Tuning a minibinder against a restriction enzyme domain

The target is a type I restriction enzyme endonuclease domain-containing protein from Fannyhessea vaginae: MNLMDLMNLANQMSHEEQRYVLEGFTSDEELSLYDMLFRDNLSKADIKKLKEVVVTLLQKIKNKISEFNHWTDKQQTKASIDNLIRDTLWTELPKCCDEDSISMCRQQIYGYVYTRYRAVA

The starting binder has 88 residues: SSAPAREVRQLLIDLLADLEEIEKKLKGKVSDEKVLFVKNLAIHKVKIKSVEIYKSASKKERQEILDNAAPLEKYEPVAEIVRVLKLQ

In silico complex, binder last:
């Protein structure tokens, strides 16, 4: 890997782009989900688990959407995505997250996914 | 070992050498924050490439990638990349 090329790339990146790299994510989508789920009361171990949940959740969502044609056109396919989000959050989030927080995060994540991936074939 | 397993292992070895070179050549010449970010950017690029190879690999080859990387996991950058591969 060329050090000068790496320095040039580093100098060109926006603060937002730098942020997902520093958090250890591979994309801004992962960072966006993380920000919706992050809470100030999380332990270091809980933060590590949260990051893993974010990566797997986004992967699951993309895979499920790829199974459908225009997933936003049918209530049943939209519900499938919404339920995938709920089920993943309920089963995998750190136990310090309460039911009301999970419901709010589900709604935020669904809205983000709807807007970001509505045009994906 | 398979070609994907050898390629990923070499990426990890090269990354460790690159991180030492970044520290050596940039420390004291740019801010500590810039040194840290350039190191994380190097890790990020190897992570992306390793994920690409891993996802294209067969189930047997994926296991060989992980087995060949295991001795290098004592280095935190490698442990982080292996952790990401296991989530795929």
């Amino acid at each position: 890997m060329n050090l000068m090329d790496l320095m040039n790339l580093a100098n060109q990146m926006s603060h937002e782009e730098q942020r997902y790299v520093l958090e250890g994510f591979t994309s801004d989508e992962e960072l966006s989900l993380y920000d919706m789920l992050f809470r100030d009361n999380l332990s270091k171990a809980d933060i590590k688990k949260l990051k893993e949940v974010v990566v797997t959740l986004l992967q699951k969502i993309k895979n499920k959407i790829s199974e459908f044609n225009h997933w936003t056109d049918k209530q049943q396919t939209k519900a499938s995505i919404d339920n995938l989000i709920r089920d993943t959050l309920w089963t995998e989030l750190p136990k310090c997250c309460d039911e009301d927080s999970i419901s709010m995060c589900r709604q935020q994540i669904y809205g983000y996914v709807y807007t970001r991936y509505r045009a994906v074939a | 070992s398979s070609a994907p397993a050898r390629e990923v292992r070499q990426l990890l070895i090269d990354l460790l050498a690159d991180l030492e070179e970044i520290e050596k050549k940039l420390k004291g010449k740019v801010s500590d924050e810039k040194v840290l970010f350039v190191k994380n950017l190097a890790i990020h690029k190897v992570k992306i490439k390793s994920v690409e190879i891993y996802k294209s690999a067969s189930k047997k080859e994926r296991q060989e990638i992980l087995d060949n990387a295991a001795p290098l996991e004592k280095y935190e950058p490698v442990a982080e990349i292996v952790r990401v591969l296991k989530l795929q």

The target site is mostly helical, running from M1 to T26, with a second patch from K48 to N63. The binder faces the first region with helices 1 and 2, and the second with helix 4. All structures and outcomes here are computed predictions, untested by experiment. Each candidate adds one mutation to the incumbent, the best design so far, and is compared with it.

1. Is F37L predicted to give the better binder? Yes, far better, and it becomes the incumbent. In helix 2, leucine packs against target A10, M13, Q18, V21 and L22, just as phenylalanine does. The partners are unchanged, so the gain may come from a smaller, more flexible side chain fitting this largely nonpolar pocket better.

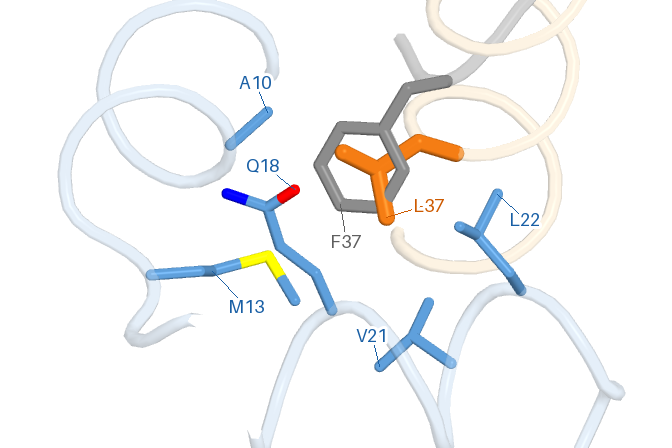
F37L beside target A10, M13, Q18, V21 and L22, with the old side chain gray, the new one orange and target residues blue. Dashes in these pictures mark polar contacts in a single prediction; the text follows the consensus of the predictions, so the two can differ.

2. With L37V, is the binder expected to become less sticky? Yes, much less, so leucine stays. Valine keeps target Q18 and L22 but loses A10, M13 and V21, and binder N40 loses its hydrogen bonds to the target backbone. Despite new contacts elsewhere, valine seems too short to fill the pocket.

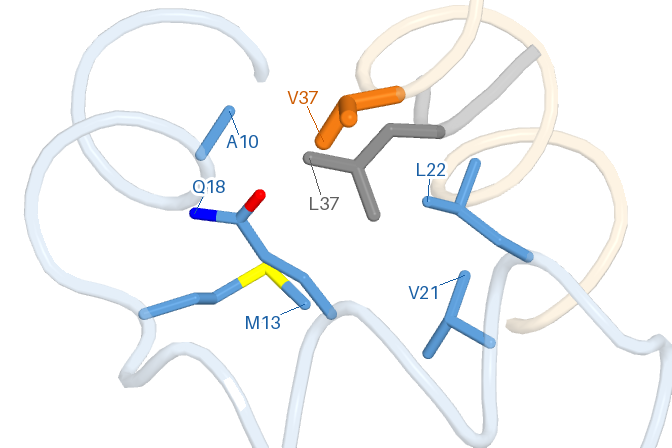
L37V with target A10, M13, Q18, V21 and L22.

3. What would you anticipate from V38I? Essentially no change in predicted binding, and valine stays. Either side chain packs from helix 2 against target L6, and the extra carbon finds no new partner.

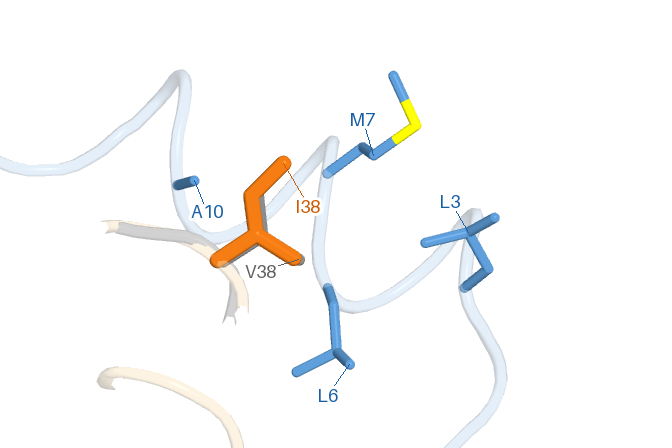
V38I with target L3, L6, M7 and A10.

4. Does L19E make a better predicted binder? No, a comparable one, and it is not kept. Neither leucine nor glutamate at this helix 1 position touches the target steadily, which probably explains why such a sharp change in chemistry matters so little.

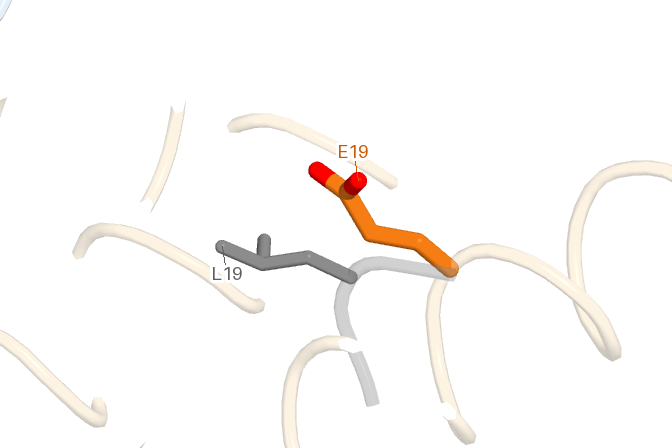
L19E, with no target residue close enough to draw.

5. Does A42M weaken the modelled grip? No, it is about equal, and alanine stays. Methionine in helix 2 packs against target L6, which alanine only grazes. Meanwhile binder L41 trades target L6 for V21, so the packing may simply be redistributed.

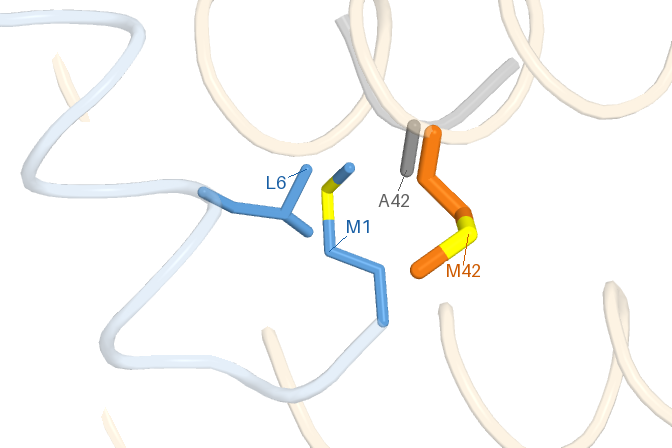
A42M with target M1 and L6.

6. What should L87K do to binding? The prediction is a large decline, so it is dropped. Leucine in helix 4 lies against target V55, T56 and Q59, with its backbone hydrogen-bonded to N63. Lysine retains only T56, adding a hydrogen bond there. That bond apparently cannot replace the broader nonpolar packing.

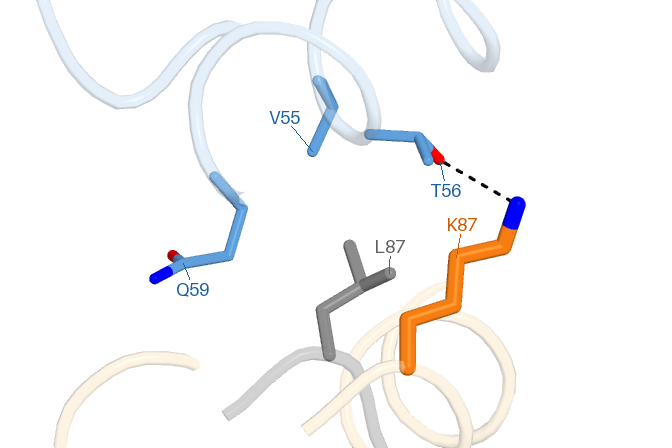
L87K with target V55, T56 and Q59.

7. Is the Q88W variant predicted to bind better? No, worse, and glutamine remains. The binder's last residue gives up a hydrogen bond to target Q59 for packing against Q59 and N63, while binder L87 loses target V55. A bulky ring may suit these polar partners poorly and disturb its neighbour.

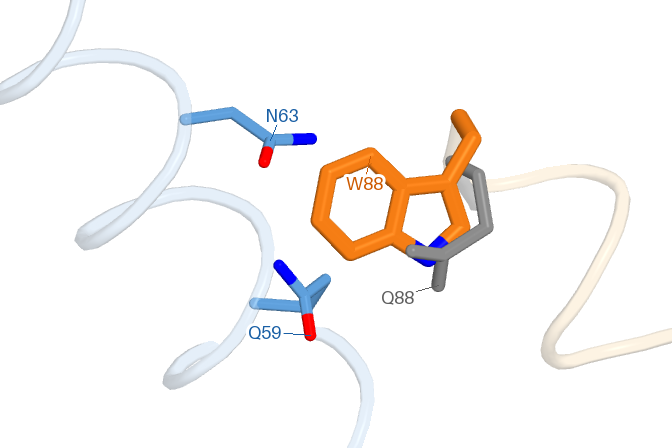
Q88W with target Q59 and N63.

8. With L26T, does the predicted hold loosen? No, it is much the same, and the incumbent stands. Leucine in helix 1 touches target L3 and M7, whereas threonine reaches only L3. Binder V38 picks up M7, perhaps making up the loss.

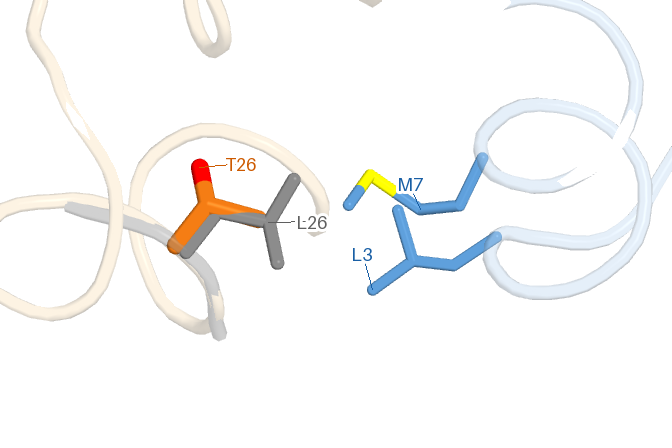
L26T with target L3 and M7.

9. What would you expect of A42L? Essentially no predicted change, so alanine stays. Like methionine, leucine turns a glancing contact with target L6 into real packing. This position seems to have room for a larger nonpolar side chain without rewarding it.

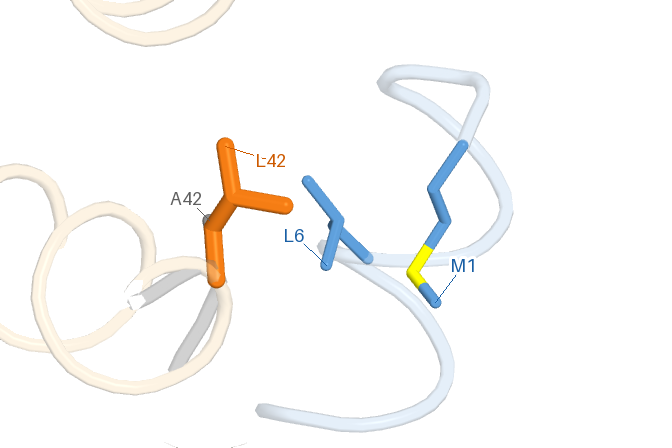
A42L with target M1 and L6.

10. Does K45M come out as the better binder in the prediction? Yes, and it joins F37L in the incumbent. Lysine in helix 2 packs against target M1, while methionine reaches both M1 and L9. A side chain of similar length without the charge plausibly suits these greasy neighbours better.

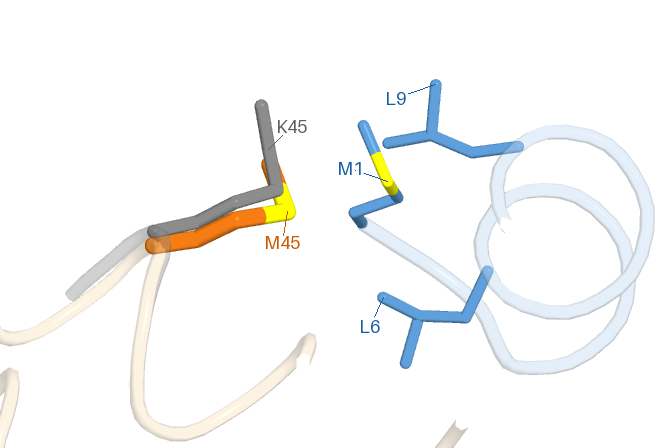
K45M with target M1, L6 and L9.

11. Is the binder modelled as less sticky with L37W? Yes, far less, and leucine is retained. The complex no longer settles into a reliable predicted arrangement, so there are no new contacts to read. Tryptophan is probably too large for the space among target A10, M13, Q18, V21 and L22.

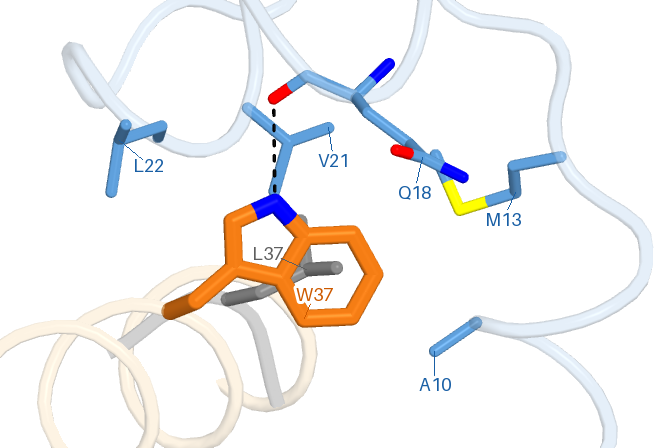
L37W with target A10, M13, Q18, V21 and L22.

12. What outcome would you anticipate for K47N? A decline in predicted binding, so lysine stays. Lysine in helix 2 rests against T26 in a target loop, which the shorter asparagine scarcely reaches. Binder L37 also loses target M13. Lysine's long hydrocarbon stem may be what is useful here.

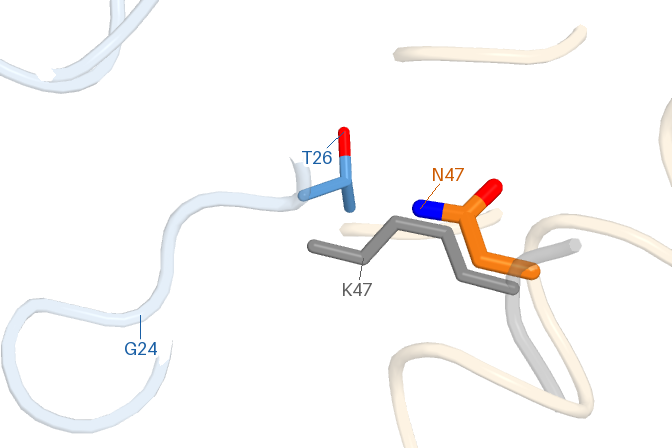
K47N with target G24 and T26.

13. Is H44M predicted to improve the binder? Yes, and the incumbent now carries F37L+H44M+K45M. Histidine in helix 2 packs against target T26, and methionine keeps that contact while adding V21. The added packing could help, but so could simply removing a polar ring from this spot.

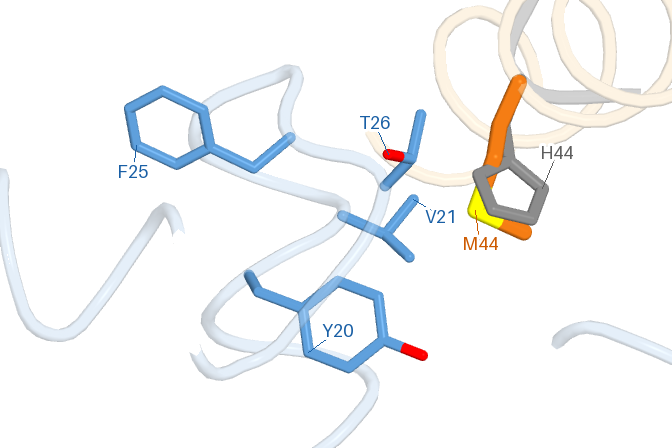
H44M with target Y20, V21, F25 and T26.

14. Does L37Y reduce the predicted stickiness? Yes, and it is set aside. Tyrosine hydrogen-bonds to the backbone of target A10 and packs against A10, Q18 and V21, but loses M13 and L22. Like the other aromatic rings tried, it seems to fit this pocket less well than leucine.

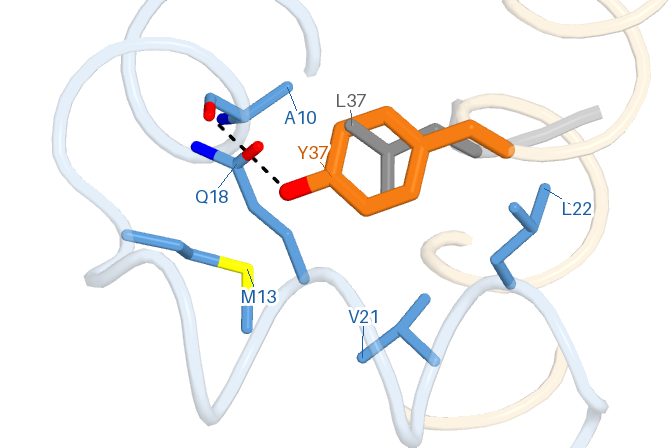
L37Y with target A10, M13, Q18, V21 and L22.

15. What would you expect if you tried M44A? Essentially no change in computed binding, and methionine is kept. Alanine loses target V21 and only brushes F25 and T26. The lost packing costs little, suggesting that the earlier gain owes more to removing histidine than to methionine's reach.

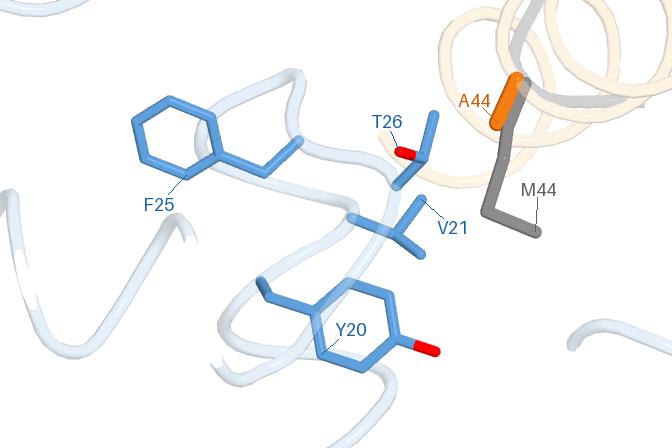
M44A with target Y20, V21, F25 and T26.

16. Is D18Q the better binder by prediction? No, it is comparable and is not carried forward. Aspartate in helix 1 hardly meets target M1, whereas glutamine hydrogen-bonds to the M1 backbone and packs against L6. Binder M45 loses target L9, however, which may offset these gains.

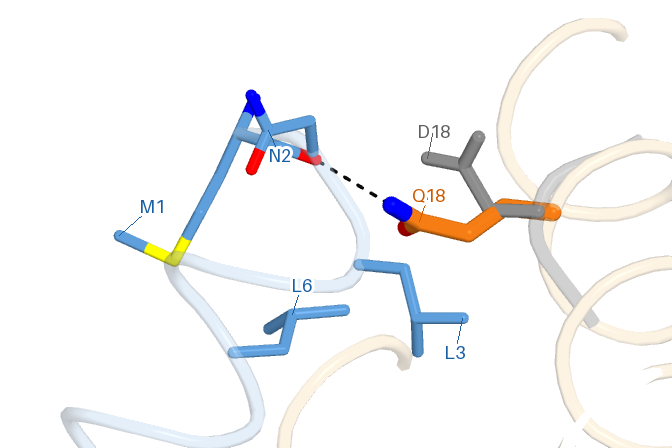
D18Q with target M1, N2, L3 and L6.

17. With V38R, is the binder expected to cling less well? Yes, so valine remains. Arginine gives up firm packing on target L6 and merely skims L6, M7, A10 and N11. Binder K34 loses its hydrogen bond to target N11, and binder L26 and L37 lose target L3 and M13, respectively. A long, charged side chain likely disrupts a spot that accepts valine or isoleucine.

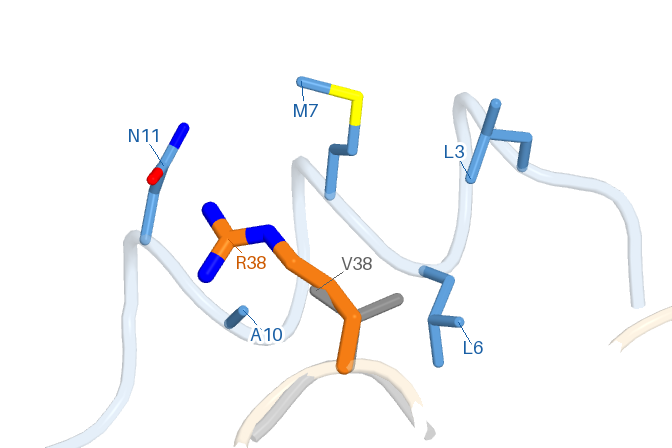
V38R with target L3, L6, M7, A10 and N11.

18. What would you anticipate from N40F? A large predicted decline, and asparagine stays. From helix 2, asparagine hydrogen-bonds to the backbone of target V21 and L22. Phenylalanine packs against both but cannot make those bonds, and surrounding contacts rearrange. The bonds probably help hold the helix in position.

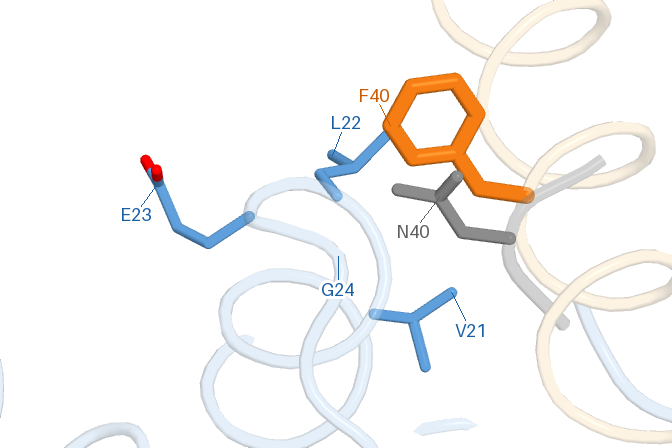
N40F with target V21, L22, E23 and G24.

The best design overall is F37L+H44M+K45M, predicted to bind far better than the start, with a confidently modelled interface: SSAPAREVRQLLIDLLADLEEIEKKLKGKVSDEKVLLVKNLAIMMVKIKSVEIYKSASKKERQEILDNAAPLEKYEPVAEIVRVLKLQ

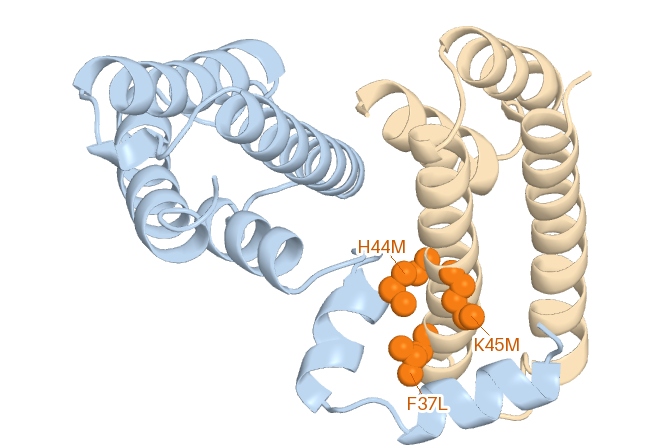
The final complex, with the target pale blue, the binder pale orange and side chains that differ from the start as orange spheres.

The predictions favor an interface built on binder helix 2, with side chains matched in size and chemistry to their partners. Position 37 wants leucine in the pocket formed by target A10, M13, Q18, V21 and L22, since valine and the aromatic residues tried all fare worse. Position 40 favors asparagine bonded to the target backbone. Position 45 prefers methionine against target M1 and L9, position 38 takes valine or isoleucine against target L6, and position 47 prefers lysine to asparagine beside target T26. At position 44, methionine and alanine serve about equally, with histidine the less favored choice.

At the second patch, the predictions favor binder L87 against target V55, T56 and Q59, and binder Q88 hydrogen-bonded to Q59. Binder positions 18, 19, 26 and 42 tolerate the mutations tried without benefiting. The changes to avoid are charges at nonpolar positions 38 and 87, and bulky rings in place of the hydrogen-bonding side chains at 40 and 88. An added contact alone is no promise of stronger predicted binding.